# Mutations in a minibinder against reovirus sigma-1

The target is outer capsid protein sigma-1 from reovirus type 1.

Target sequence: GVLNQGVTSLESAKIDSVLPPLTVREASGVRTLSFGYDTSDFTIINSVLSLRSRLTLPTYRYPLELDTANNRVQVADRFGMRTGTWTGQLQYQHPQLSWRANVTLNLMKVDDWLVLSFSQMTTNSIMADGKFVINFVSGLSSGWQTGDTEPSSTIDPLSTTFAAVQFLNNGQRIDAFRIMGVSEWTDGELEIKNYGGTYTGHTQVYWAPWTIMYPCNVR

Starting binder sequence: GPGSNSPAARARRAELRGYLRIVEASIRLFRDQLRRDGPDPDVELNLADALENQASLLRKIRAV

The two are predicted to dock like this:
Amino acid sequence: GVLNQGVTSLESAKIDSVLPPLTVREASGVRTLSFGYDTSDFTIINSVLSLRSRLTLPTYRYPLELDTANNRVQVADRFGMRTGTWTGQLQYQHPQLSWRANVTLNLMKVDDWLVLSFSQMTTNSIMADGKFVINFVSGLSSGWQTGDTEPSSTIDPLSTTFAAVQFLNNGQRIDAFRIMGVSEWTDGELEIKNYGGTYTGHTQVYWAPWTIMYPCNVR
Amino acid sequence: GPGSNSPAARARRAELRGYLRIVEASIRLFRDQLRRDGPDPDVELNLADALENQASLLRKIRAV
Repeated sequence: GVLNQGVTSLESAKIDSVLPPLTVREASGVRTLSFGYDTSDFTIINSVLSLRSRLTLPTYRYPLELDTANNRVQVADRFGMRTGTWTGQLQYQHPQLSWRANVTLNLMKVDDWLVLSFSQMTTNSIMADGKFVINFVSGLSSGWQTGDTEPSSTIDPLSTTFAAVQFLNNGQRIDAFRIMGVSEWTDGELEIKNYGGTYTGHTQVYWAPWTIMYPCNVR
Repeated sequence: GPGSNSPAARARRAELRGYLRIVEASIRLFRDQLRRDGPDPDVELNLADALENQASLLRKIRAV
């Protein structure tokens, strides 16, 4: 809008001009003070300046989305964190030594990542290598399906971490670590390989809490 | 087969016997835990798996 002359009634109070978006227009002896606005975005309904119902809001990038039912912007439900659990038997598989452990894992899905959190646990002996198997076909908490655990990649390993452990050997606890890597998912069965660590002679393994995560498709 | 005295067979049996000692110590540990603390499904599972590992290792030692 262009700057306009002052309003005559306000000129009685010595106002010489108005600044945009205000304008003054005179026609047929009538002076009209008006407020300039972008008519593509706004309209006046019953003397109230209103947003047009057809205002094209920006295209929102995930995690923002438009809640058309309530005409507001919100964070997509899938953005935050989907949390849940898996309860079942963690299997350790090795040709010489295999076992099962009853566990409950905490699950968190953040965008395109699945995070597995293991609480502290005590297990049978492990070898220098081997694999842990989690069968997500059952044991997932409400609202989770087996397919929610499927990786978005086939790279092997998908991810790795160190898991802190203590090995029990002849009554002595020996601090060590294991290198763990998510290696494969087949029909809901996730394999986490044990790539090695610093010690193997033991009768029991005490695991500190540990976490591993891998790329998964968004919900 | 059983009775082989090749260096590879002796090394293999020694390796398997090493694992067997670990498993047998685990069995004693789990039995002691059950005796001390009473029934525990997780310790009972550990004991069952250790006993199966013992049986498997003994079969493998015989087969070398």

All structures and outcomes here come from computed predictions, and no affinity has been measured.

Design 1. The starting binder, which is the initial reference, is mutated from V to A at position 23 and Q to E at position 33. These helix 1 residues only graze target L97 and Q204, respectively. The pair is predicted to be harmless and is not kept. E33 gains a hydrogen bond to Q204, and binder Y19 and I22 settle against target L97, without evident net benefit.

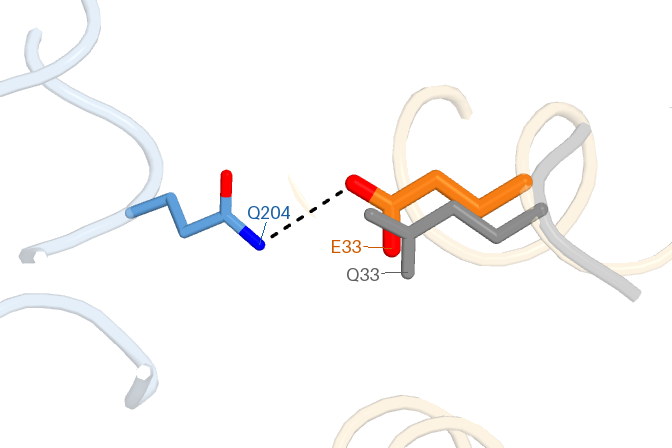
Q to E at binder position 33 beside target Q204, with the old side chain gray, the new one orange and target residues blue. Each close-up shows one of several predicted models, with close polar atoms joined by dashes; the text counts only contacts that most of the models share.

Design 2. Helix 2 takes D to A at position 42 and L to F at position 45. D42 hydrogen-bonds to target N102, and L45 rests against target R100 and A101. The calculation strongly disfavors the pair and finds no reliable binding geometry. The missing polar group, the bulkier ring or both could be responsible.

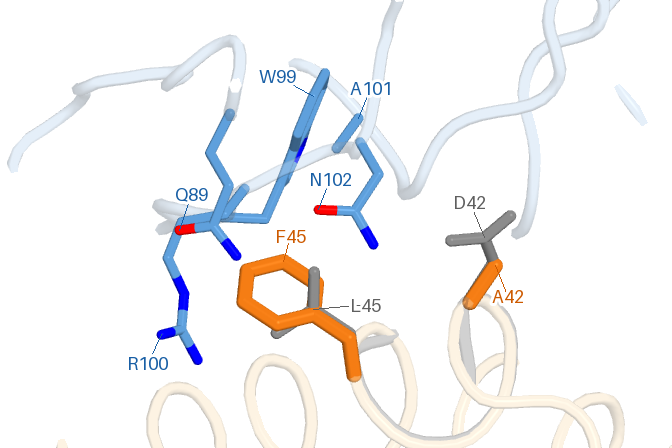
Binder F45 and A42, overlaid on the reference pose near target R100, A101 and N102.

Design 3. The mutations are L to Q at position 45, which lies against target R100 and A101, and A to Y at position 50, which brushes target N124. This design is predicted to bind more weakly. Q45 retains only R100, while Y50 lies against target L97, W99 and N124 and hydrogen-bonds to the S125 backbone. Binder S26, N46 and D49 each lose an interaction, so the tyrosine may gain its contacts at their expense, although the glutamine could also be at fault.

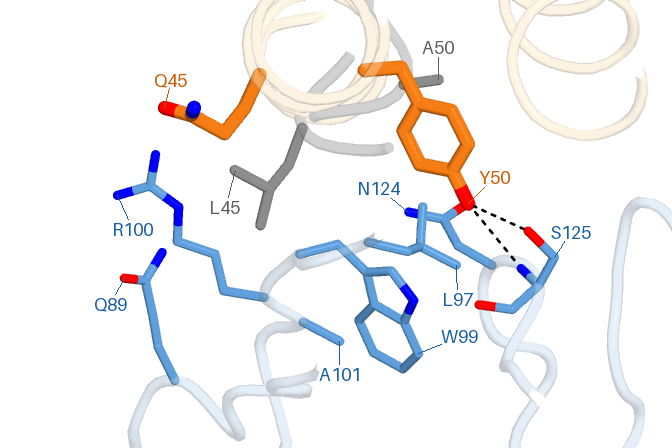
Binder Y50 and Q45 with target L97, W99, R100, A101, N124 and S125.

Design 4. L to F at position 29 is combined with L to W at position 57. The original leucines touch target L168 and Q204, and target Q96, respectively. The combination is predicted to be very harmful, leaving the binder's placement uncertain. At least one site may lack room for an aromatic ring.

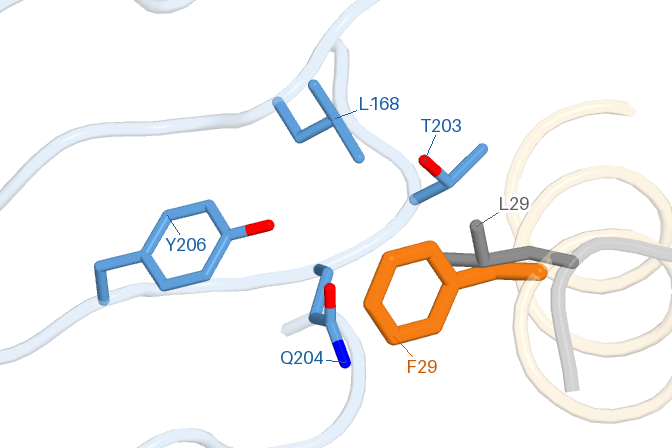
L to F at binder position 29, overlaid on the reference pose near target L168 and Q204.

Design 5. The only mutation is L to Y at position 45, the residue lying against target R100 and A101. Predicted binding is far weaker, and no dependable complex emerges. Together with designs 2 and 3, this suggests that the site suits a medium-sized aliphatic side chain better than a ring or an amide.

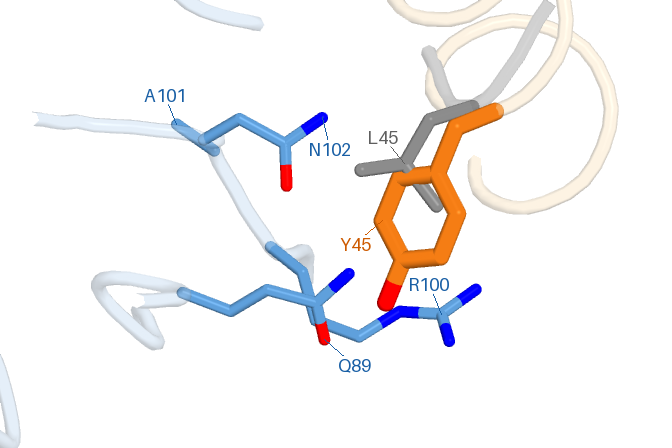
L to Y at binder position 45, overlaid on the reference pose near target R100, A101 and N102.

Design 6. L to A at position 16 shortens a helix 1 residue that has only marginal contact with target Q96. The calculation strongly disfavors it and cannot place the binder with confidence. So faint a contact does not explain the result; the leucine may help hold the binder's helices together.

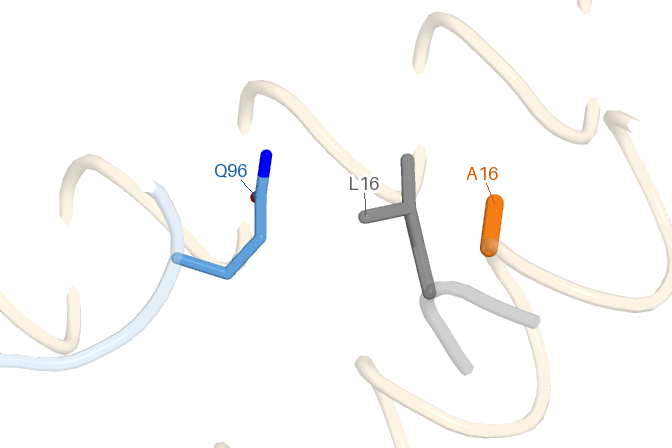
L to A at binder position 16, beside target Q96.

Design 7. This design carries R to K at position 12 and D to T at position 49. R12 skims target Q96, whereas D49 touches target W99, hydrogen-bonds to the R100 backbone and forms a salt bridge with R100. It is predicted to bind much more weakly, with no trustworthy pose. Loss of the carboxylate is the likelier cause, since lysine preserves the charge at 12, but neither mutation is tested alone.

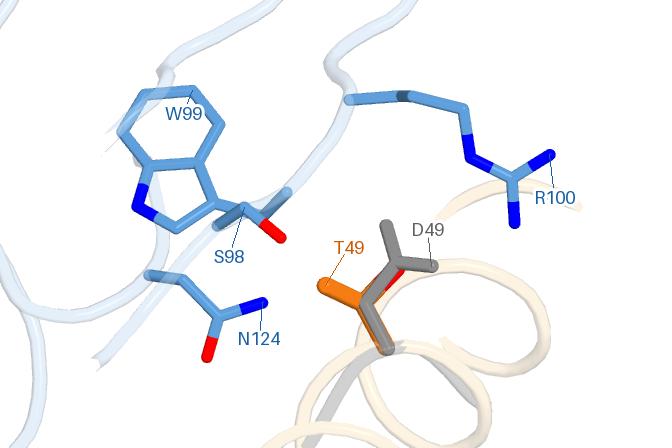
D to T at binder position 49, overlaid on the reference pose near target W99 and R100.

Design 8. The mutations are D to G at position 42 and K to G at position 60. The original side chains hydrogen-bond to target N102 and the target P95 backbone, at opposite ends of the helix 2 contact surface. The predicted harm is large. Neither glycine keeps a stable contact with the target, and their flexibility may also loosen the helix.

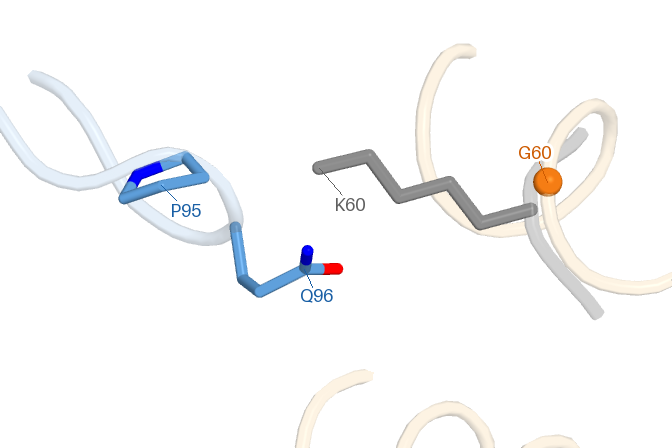
K to G at binder position 60, beside target P95 and Q96.

Design 9. F to E at position 30 replaces a ring that sits against target N124 and Q204. The mutation is disfavored by the calculation. E30 hydrogen-bonds to Q204, but the ring's packing is gone and binder N46 loses its side-chain hydrogen bond to N124. Although these target residues are polar, they appear to prefer a broad aromatic partner.

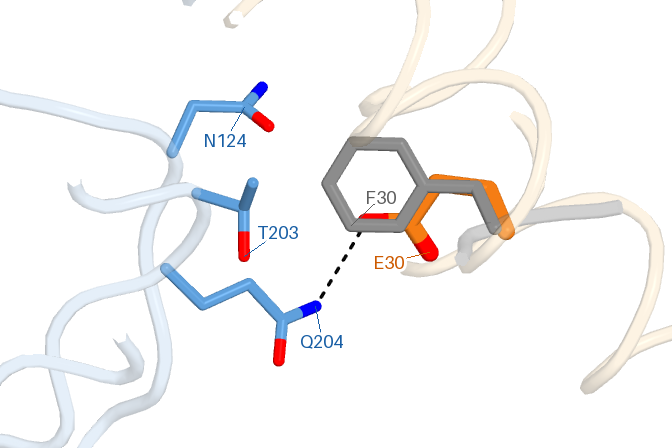
F to E at binder position 30, with target N124, T203 and Q204.

Design 10. S to I at position 26 alters a small residue that hydrogen-bonds to the backbone of target T203. The design is predicted to bind far more weakly, and its position on the target is unresolved. Isoleucine has no hydroxyl and is probably too large to sit so near the target backbone.

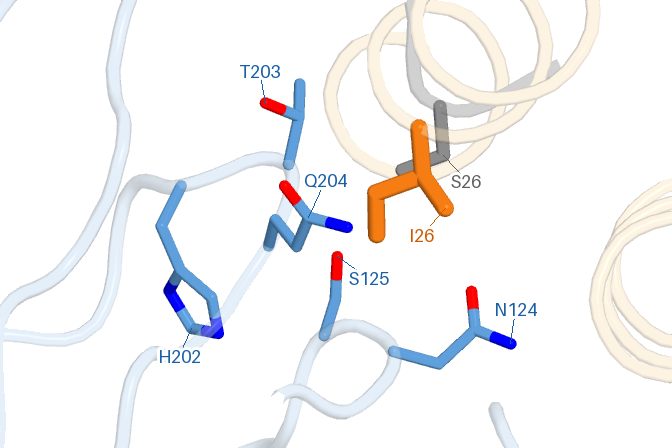
S to I at binder position 26, overlaid on the reference pose near target N124 and T203.

Design 11. Y to L at position 19, where the ring contacts target Q96 and M127, accompanies S to I at position 26, the partner of target T203. The calculation strongly disfavors this pair, again without a credible pose. Because I26 alone has that effect, little can be learned about L19.

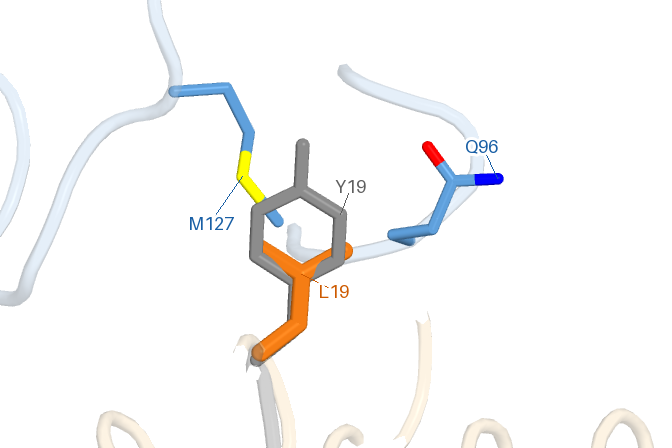
Y to L at binder position 19, overlaid on the reference pose near target Q96 and M127.

Design 12. The mutations are S to T at position 26, which bonds to the target T203 backbone, and Q to S at position 33, which grazes target Q204. Predicted binding is essentially unchanged, so the starting binder remains the reference. T26 makes only light contact with target N124 and T203, S33 has no persistent partner, and binder I22 gains contact with T203. The hydrogen bond at 26 thus seems dispensable, which points to bulk as the problem with isoleucine.

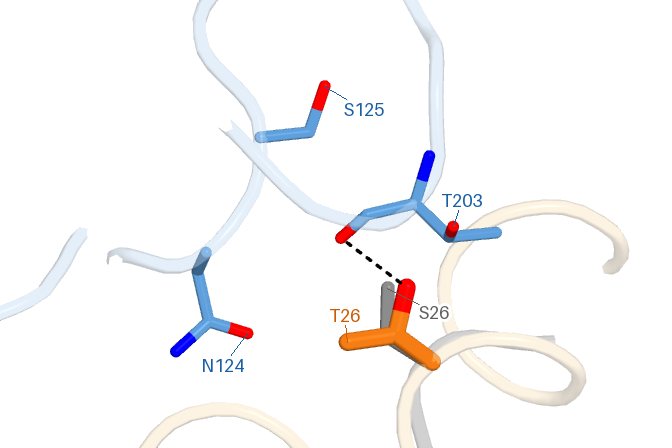
S to T at binder position 26, with target N124, S125 and T203.

Design 13. F to Y at position 30 adds a hydroxyl to the ring lying against target N124 and Q204. This is predicted to be helpful, and the design becomes the reference. Y30 keeps both contacts and hydrogen-bonds to N124, while the side chain of binder N46 switches from N124 to the target T122 backbone. Unlike glutamate, tyrosine supplies a polar group without giving up the ring, which probably explains the gain.

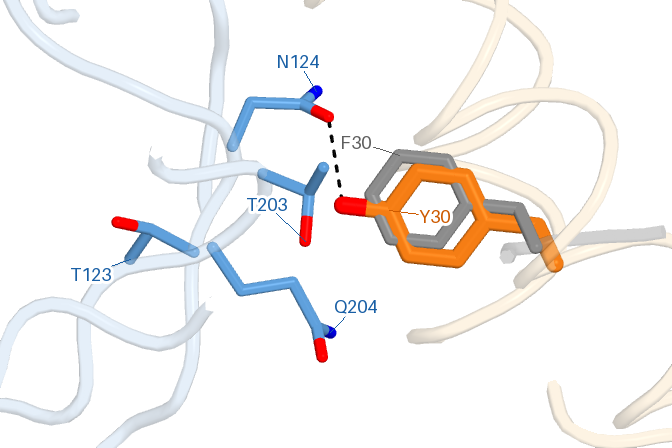
F to Y at binder position 30, with target T123, N124, T203 and Q204.

Design 14. The new reference receives N to L at position 46 and K to M at position 60. N46 hydrogen-bonds to the target T122 backbone and, through its own backbone, to N124; K60 bonds to the target P95 backbone. Weaker binding is predicted. L46 keeps the backbone bond and touches target T123, while M60 only brushes P95 and Q96. Neither nonpolar side chain can replace the lost hydrogen bonds, a plausible cause that cannot be assigned to one site.

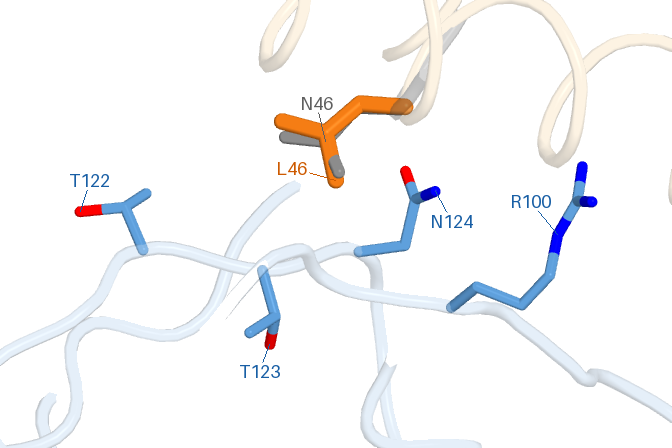
N to L at binder position 46, with target T122, T123 and N124.

Design 15. Helix 1 takes Y to V at position 19 and I to L at position 22. Y19 contacts target Q96 and M127, and I22 contacts target G201. The pair is predicted to bind more tightly and joins Y30 in the reference. V19 rests against target L97 and M127, and L22 reaches H202 as well as G201, although binder N46 loses its bond to T122. A better nonpolar fit is a reasonable explanation, but the two contributions cannot be separated.

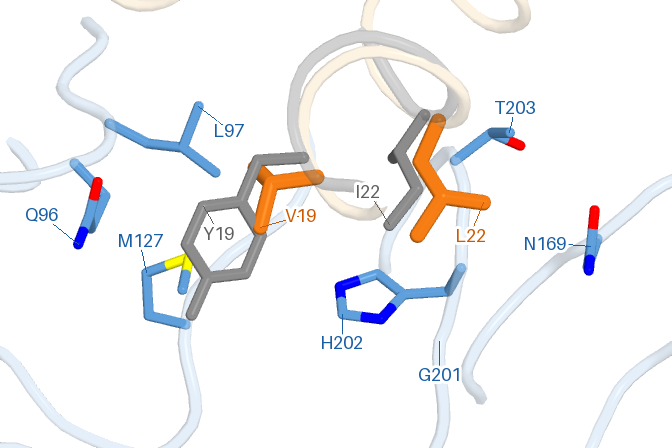
Binder L22 and V19 with target L97, M127, G201 and H202.

Design 16. The mutations are V to T at position 19, which sits against target L97 and M127, and N to D at position 46, whose backbone bonds to target N124. They are predicted to be very harmful, and the modelled complex is unreliable. Both roughly preserve shape, so the cause may be a hydroxyl among nonpolar neighbors, a partly buried charge near binder D42 and D49, or both.

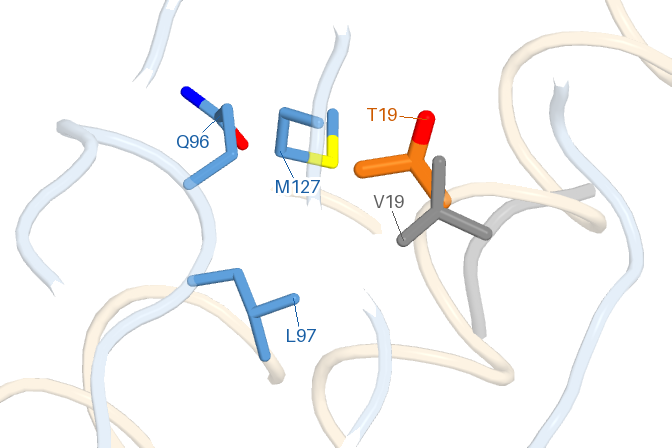
V to T at binder position 19, with target Q96, L97 and M127.

Design 15 is the best overall, carrying F to Y at position 30, Y to V at position 19 and I to L at position 22. It is predicted to bind much more tightly than the starting binder, with a confidently modelled interface.

Final binder sequence: GPGSNSPAARARRAELRGVLRLVEASIRLYRDQLRRDGPDPDVELNLADALENQASLLRKIRAV

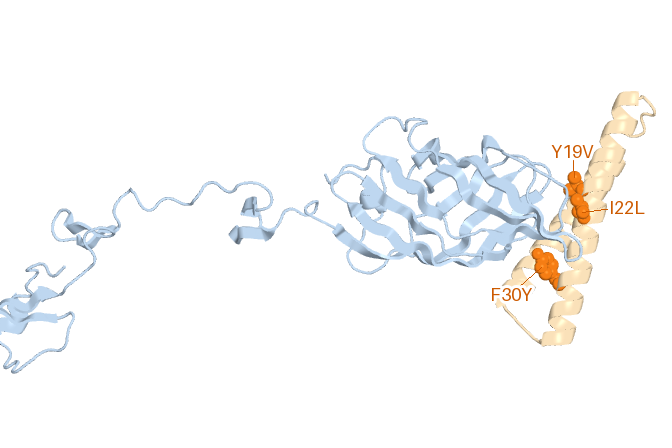
The final complex, with the target pale blue, the binder pale orange and side chains that differ from the start shown as orange spheres.

The predictions favor a binder whose helix 2 runs along target residues 95 to 102 with mostly polar side chains. Binder D42 bonds to N102, D49 pairs with R100, and N53 and K60 bond to the backbones of S98 and P95. Leucine suits position 45, against R100 and A101, and asparagine is the best residue tried at 46, near N124. Much of the support for these polar residues comes from paired mutations, and N53 is untested.

On helix 1, the predictions favor tyrosine at 30 for target N124 and Q204, and a small residue, serine or threonine, at 26 beside T203. They also favor the aliphatic pair V19 and L22, facing target L97 and M127 and target G201 and H202, respectively. Leucine is worth retaining at 16 and, on weaker evidence, at 29 and 57, while positions 23 and 33 appear tolerant. The clearest choices to avoid are alanine at 16, isoleucine at 26, glutamate at 30 and tyrosine at 45, each disfavored by the calculation on its own.